# Substitutions in a minibinder against bacterial FAD synthase

The binder covers a surface of bacterial FAD synthase made up of β-strands and their flanking helices and loops. It is a 78-residue minibinder that meets this surface with two helices, a strand and the loop that follows. All structures and binding outcomes here are computed, not measured in the laboratory.

Target sequence: MPKRILTFGAFDPLHDGHRDLFAQARALGDQLHVVVARDSMIAAVKGHKASTKELDRLRAVVADPHVTTAQLGDELPEEYALLRSLYFDVLAAGYDQKPNDAGMREVLAEADQTAEVVRLRAYKPDVYKSSLLK

Starting binder sequence: SEKELEEKKEELAEKIKEFRELAKNKKENKEELEKVNKEILKMIEELKKIAKEGGYKLLIILLYPGYDDKIIFIKEKK

A model of the two together, with the target as the first chain:
């Protein structure tokens, strides 16, 4: 059973969908480490300012009882510096988080990581509509 | 106590710094990384116990290392 779980995101702002993903991720192992995107990363990648400051987002994330530790990510999208330095067994990805699983495995390989990729379930109610009760 | 909590926080911060230095060469330092990670988990659980007995919820924030890397611990009352 994997012991160390990693997940990442902007969490801007943190909401119950994110908290559900944390619960799923934590259930995969013994500890959950969460990387929270910096304001600079959001600006560089998305082309707009984050709505919530990075330290407030980090504080909200680490306050979740499923999160063991949390930290801010890289300042800019280059070379996977943080990912190379992390020690984890599983990368837990949100259902709609890019890239796809093959792309995530390529990123892990570029960072000299051998972790498993696990795609988490959707939390939106429309996925569980009554039509599924056939 | 608050003194015991602050002393343990400093110990954990130093251990996390040690872990990050070792992680720069993961393959060479795999065994030591596993050892230090186990120590970190134990220290986190000890800190949680001390904080709970003092009426706090312990939060652990790790800032990504840059030129002025910092590890910040935040404690909150329940």
């Amino acid at each position: 059973m994997p012991k160390r779980i990693l997940t990442f995101g902007a969490f801007d702002p943190l909401h119950d969908g994110h908290r559900d993903l944390f619960a799923q991720a934590r259930a995969l192992g013994d500890q959950l480490h969460v990387v929270v995107a910096r304001d600079s990363m959001i600006a560089a990648v998305k082309g707009h300012k984050a709505s919530t400051k990075e330290l407030d987002r980090l504080r909200a994330v680490v306050a979740d009882p499923h999160v063991t530790t949390a930290q801010l990510g890289d300042e800019l999208p280059e070379e996977y510096a943080l990912l190379r330095s992390l020690y984890f067994d599983v990368l837990a990805a949100g259902y709609d988080q890019k890239p796809n699983d093959a792309g995530m495995r390529e990123v892990l390989a570029e960072a000299d990581q051998t972790a498993e990729v696990v795609r988490l379930r959707a939390y939106k109610p429309d996925v569980y509509k009554s039509s599924l009760l056939k | 106590s608050e003194k015991e909590l602050e002393e343990k926080k400093e110990e954990l911060a130093e251990k996390i710094k040690e872990f990050r230095e070792l992680a720069k060469n993961k393959k060479e330092n795999k065994e030591e990384l596993e050892k230090v990670n186990k120590e970190i988990l134990k220290m986190i659980e000890e800190l949680k116990k001390i904080a709970k007995e003092g009426g706090y919820k312990l939060l652990i924030i790790l800032l990504y290392p840059g030129y002025d890397d910092k590890i910040i611990f935040i404690k909150e009352k329940k």

Residues belong to the binder unless assigned to the target. At the start, the helices contact target R4, Q31, R84 and Y87, while residues 57–64 run past target V62, A63 and T69–L72. Each mutant derives from the parent sequence, meaning the best design so far.

## F19L, K30R and L33A

The helical residues F19 and L33 rest against target Y87, which K30 only grazes. The predicted binding outlook for this mutant is likely neutral, and the parent sequence is kept. L19 and A33 still reach target Y87, and contacts appear elsewhere with target M1, S85 and Q113, possibly offsetting the smaller hydrophobic side chains.

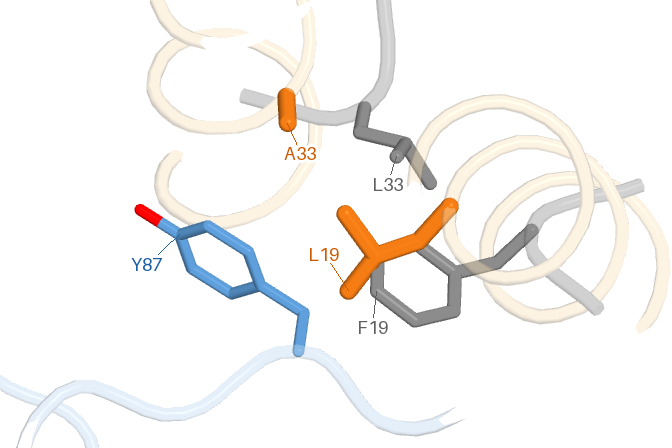
F19L and L33A beside target Y87, with old side chains in gray, new ones in orange and target residues in blue. Throughout, dashed lines are the polar contacts of just the one model drawn; the text goes by what most predictions agree on, which may be fewer bonds.

## N37Q and Y64I

N37 lies against target R4 and hydrogen-bonds to target Q31, while loop residue Y64 hydrogen-bonds to target R38 and L82. It would seem that the pair leaves predicted affinity far lower. The mutant cannot be placed reliably on the target. A longer amide or the missing phenol could each disturb the hydrogen bonding.

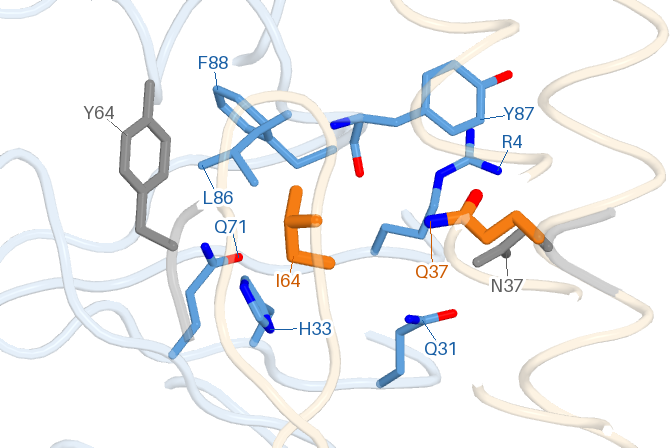
Y64I and N37Q, shown with target R4, Q31, H33, Q71 and Y87.

## E7K, Y64F and D68E

E7 and D68 make no lasting target contact, whereas the Y64 side chain hydrogen-bonds to the backbone of target L82. The call for this mutant is that predicted binding is down. Its binding geometry is uncertain. Loss of the tyrosine hydroxyl is a plausible cause, although the charge reversal at position 7 could also matter.

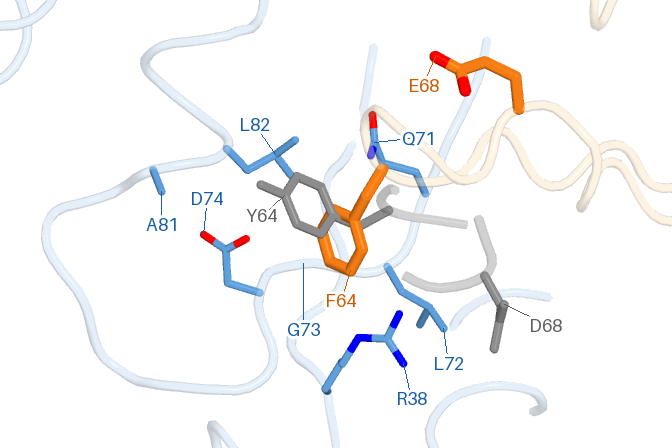
Y64F and D68E, shown with target R38, D74 and L82.

## K30R, L59F and L63G

K30 grazes target Y87, strand residue L59 covers target V62 and A63, and loop residue L63 touches target L72. Against the target, this mutant is predicted to perform better than the parent sequence, and all three substitutions are carried forward.

F59 covers the same patch, and G63 exchanges side-chain packing for a backbone hydrogen bond to target Q71. L62 now reaches target H33, P65 replaces Y64 against target L82, and E34 comes near the like-charged target D89. Glycine's flexibility may let the loop settle more favorably, but its effect is not isolated.

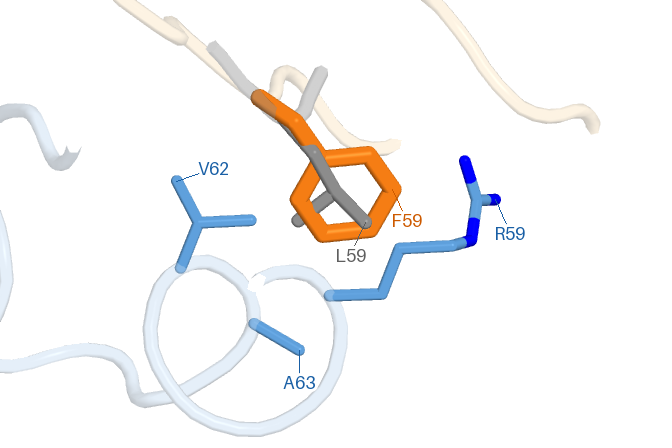
L59F beside target R59, V62 and A63.

## R30T, L33M and I61V

R30 skims target Y87, L33 rests on it, and strand residue I61 sits against target L58 and V62. If these substitutions go ahead, the parent sequence is expected to remain by far the better binder. No dependable complex emerges. Valine is one carbon smaller than isoleucine and may underfill the hydrophobic patch, though the helical changes may contribute.

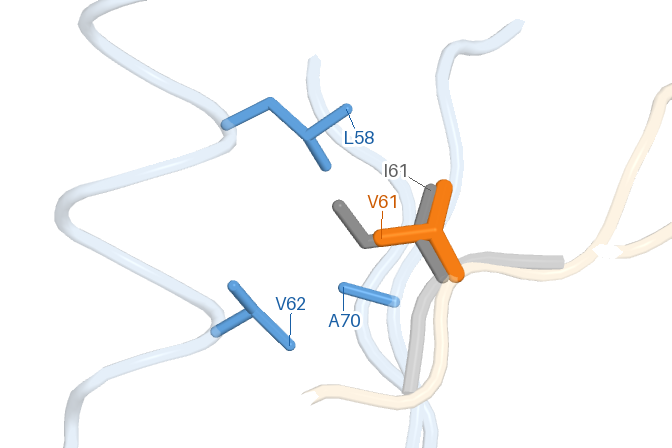
I61V beside target L58, V62 and A70.

## L41F, Y64F and I72L

L41 contacts target P2 and Q31, and I72 has no steady target partner. In this parent, Y64 lies on target G73 and D74 and hydrogen-bonds to the latter. As modeled, the combination appears to impair binding severely.

F41 additionally touches target D30, while F64, lacking the hydroxyl, shifts to target R38 and L72. N37 loses its bond to target Q31, and K26 and P65 lose their packing. The forfeited hydrogen bonds probably outweigh the new nonpolar contact.

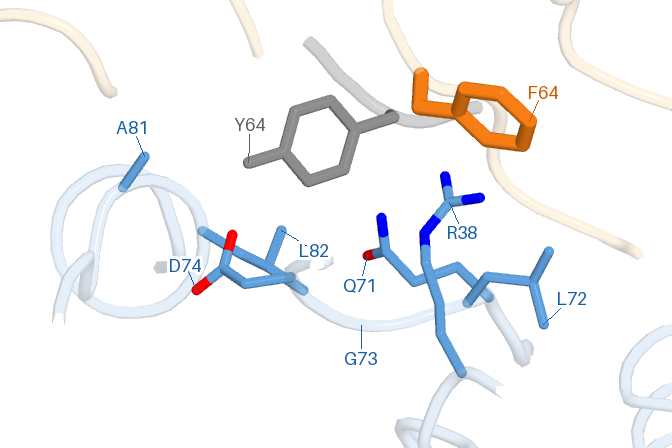
Y64F among target R38, L72, G73 and D74.

## A23L, L41Q and I61V

A23 lightly touches target S85 and Y87, L41 meets target P2 and Q31, and I61 meets target L58 and V62. The computed binding outlook is strongly negative. With no reliable placement, the cause is open: crowding at position 23, polarity at 41 or reduced packing at 61 could each be responsible.

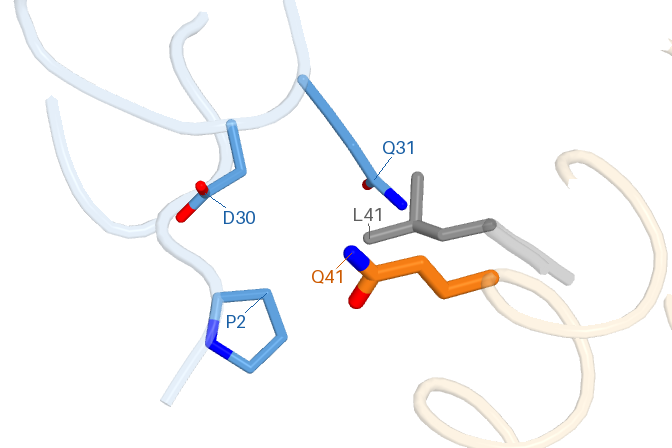
L41Q beside target P2, D30 and Q31.

## E34Q and F59R

E34 touches and hydrogen-bonds to target Y87 but lies close to the acidic target D89. F59 covers target V62 and A63. It would seem that these substitutions leave predicted affinity far higher, and both enter the parent sequence.

Q34 now rests on target M1, and its neutral amide plausibly relieves the charge repulsion. R59 keeps the contacts of F59, presumably through its aliphatic stem, while K57 loses its hydrogen bond to target A63. Neither substitution can be credited alone.

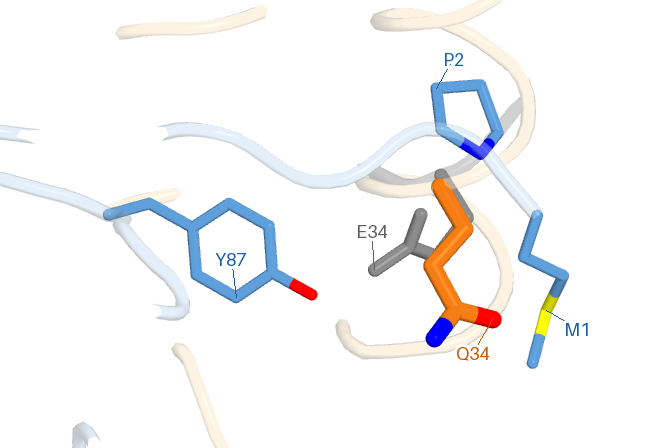
E34Q beside target M1, P2 and Y87.

## K26M and I60M

K26 hydrogen-bonds to the backbone of target R84 and leans on target Y87. I60 touches target T69 and pairs, backbone to backbone, with target A70. The call here is that modeled binding is sharply down. The binder has no well-defined position. Methionine cannot donate lysine's hydrogen bond, and it may support the strand less well than β-branched isoleucine.

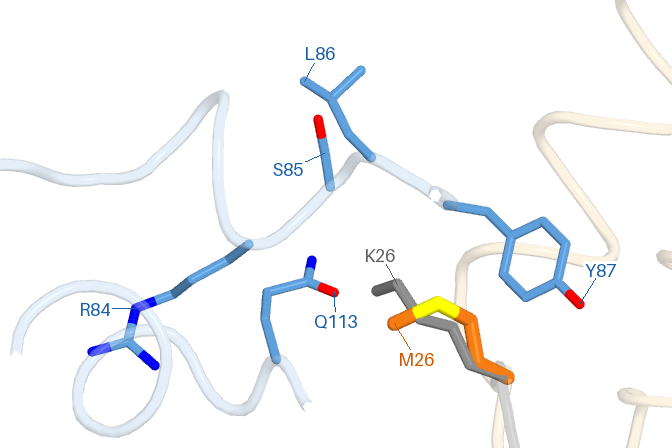
K26M beside target R84, S85 and Y87.

## R30E, Q34E and R59D

R30 brushes target Y87, Q34 contacts target M1, and R59 lies across target V62 and A63. Against the target, the mutant is predicted to perform far worse than the parent sequence. Its contacts are unresolved. Glutamate at 34 may restore the repulsion from target D89, and a short, charged aspartate seems poorly suited to the nonpolar patch under position 59.

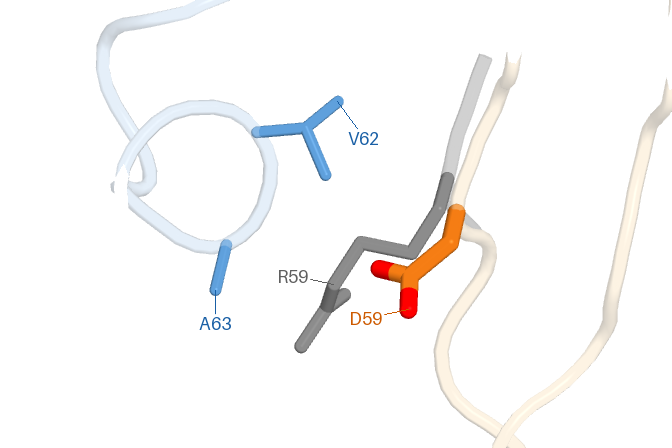
R59D beside target V62 and A63.

## K26E, R59E and Y64F

K26 bonds to the backbone of target R84, R59 covers target V62 and A63, and Y64 bonds to target D74. If these changes are made, the parent sequence is expected to bind much better than the mutant. No trustworthy arrangement is found. Neither the E26 nor the F64 side chain can donate the original hydrogen bond, which may compound the effect of the charge reversals.

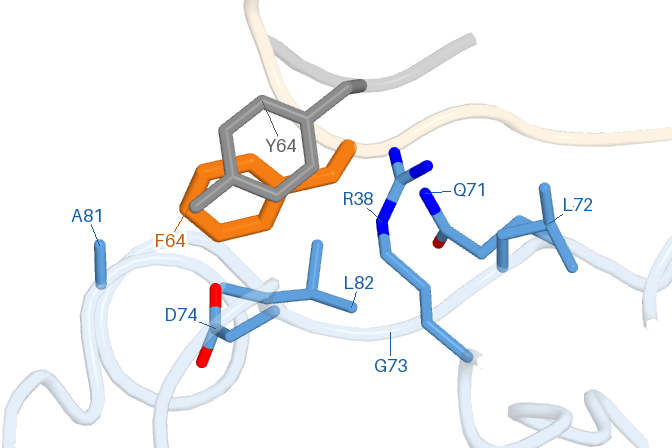
Y64F, shown with target G73, D74 and L82.

## R59K, I60V and L62Y

R59 contacts target V62 and A63. I60 and L62 both touch target T69 and pair with the backbone of target A70, and L62 also reaches target H33 and Q71. The modeled combination appears to weaken binding greatly. The complex is poorly defined. Because the other two changes are conservative, the bulky Y62 is a reasonable suspect for disturbing the backbone pairing.

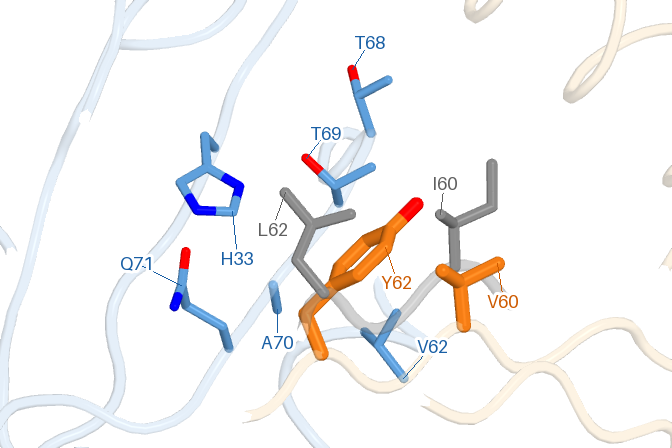
L62Y and I60V beside target H33, T69, A70 and Q71.

## K26R, L33A and K38E

Along the second helix, K26 engages target R84 and Y87, L33 touches target Y87, and K38 touches target P2. The predicted binding outlook is strongly negative. Yet these contacts persist, and R26 adds hydrogen bonds to target Y87, A111, D112 and Q113. The contacts do not explain the result, a reminder that extra hydrogen bonds need not improve a design.

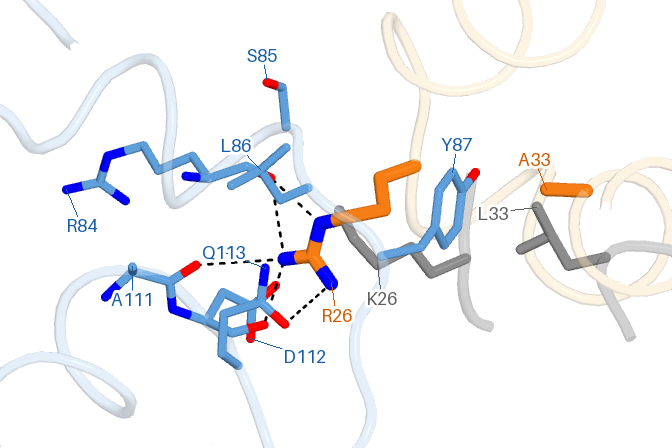
K26R and L33A beside target R84, Y87, D112 and Q113.

## N37Q and R59Y

N37 hydrogen-bonds to target R4 and Q31, and R59 rests on target V62 and A63. It would seem that the pair leaves computed affinity much lower. Y59 covers the same patch. Q37 keeps the bond to target Q31 but loses that to target R4, from which F19 also withdraws. The extra methylene may misplace the amide, although removing arginine could also be costly.

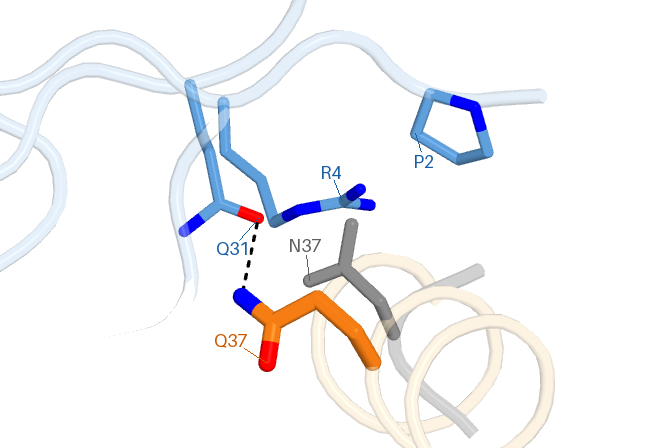
N37Q beside target P2, R4 and Q31.

## K9A, R20H and Q34D

K9 and R20, in the first helix, have no persistent target contact, and Q34 touches target M1. The call for this mutant is that predicted binding is up, and it becomes the parent sequence.

D34 retains the contact with target M1 and adds a salt bridge to target R4 and a hydrogen bond to target Y87. Being shorter than glutamate, aspartate may present its charge to the arginine while avoiding target D89. A9 and H20 form no steady contacts, so D34 is the likeliest contributor, though it is not tested alone.

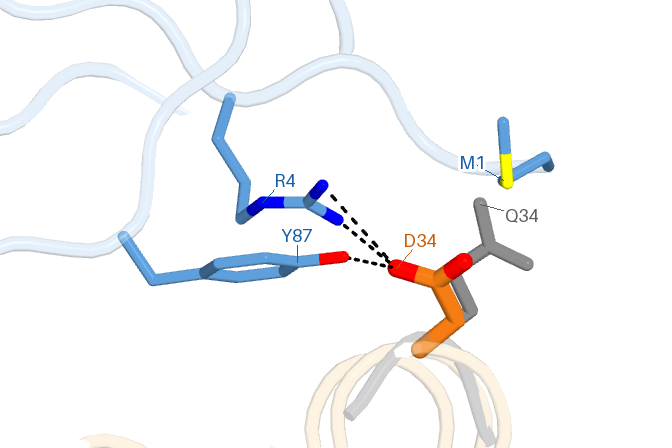
Q34D beside target M1, R4 and Y87.

## D34Q and Y64R

D34 engages target M1, R4 and Y87, while Y64 lies against target D74 and hydrogen-bonds to it. Against the target, this mutant is predicted to perform far worse than the parent sequence. No reliable binding mode results. Glutamine cannot form the salt bridge, and arginine, despite complementing the charge of target D74, may be a poor replacement for the phenol ring.

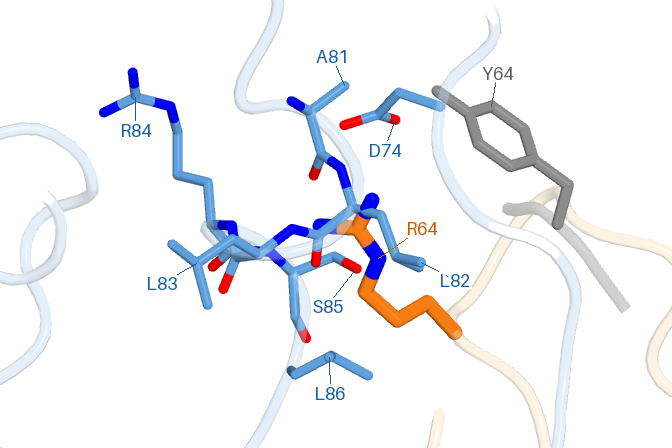
Y64R, shown with target D74, A81 and L82.

## Final design and target preferences

The best design carries K9A, R20H, K30R, E34D, L59R and L63G relative to the start. It is predicted to bind far better than the starting design, and its interface is modeled with confidence.

Final binder sequence: SEKELEEKAEELAEKIKEFHELAKNKKENREELDKVNKEILKMIEELKKIAKEGGYKLRIILGYPGYDDKIIFIKEKK

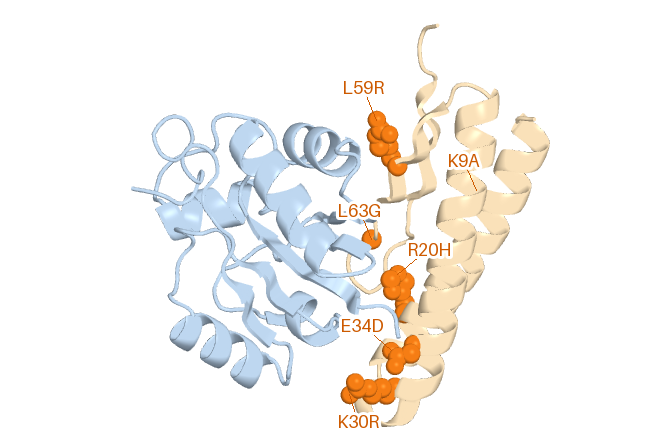
The whole final complex, with the target in pale blue, the binder in pale orange and side chains that differ from the start as orange spheres.

Because substitutions arrive in groups, preferences at single positions are inferences. On the helices, the predictions favor nonpolar packing around target Y87 from F19 and L33, lysine at 26 for the backbone of target R84, and leucine at 41 against target P2 and Q31. Short polar side chains suit the region around target R4, with aspartate at 34 and asparagine at 37.

Along the strand and loop, they favor aliphatic I60, I61 and L62, preserving the backbone pairing with target A70 and the packing on target L58 and V62. Arginine at 59, glycine at 63 and tyrosine at 64, whose hydroxyl can bond to target D74, complete this segment.

The predictions disfavor combinations that replace K26 or Y64, lengthen N37, shorten I61, enlarge L62, place an acid at 59 or leave a glutamate at 34 near target D89.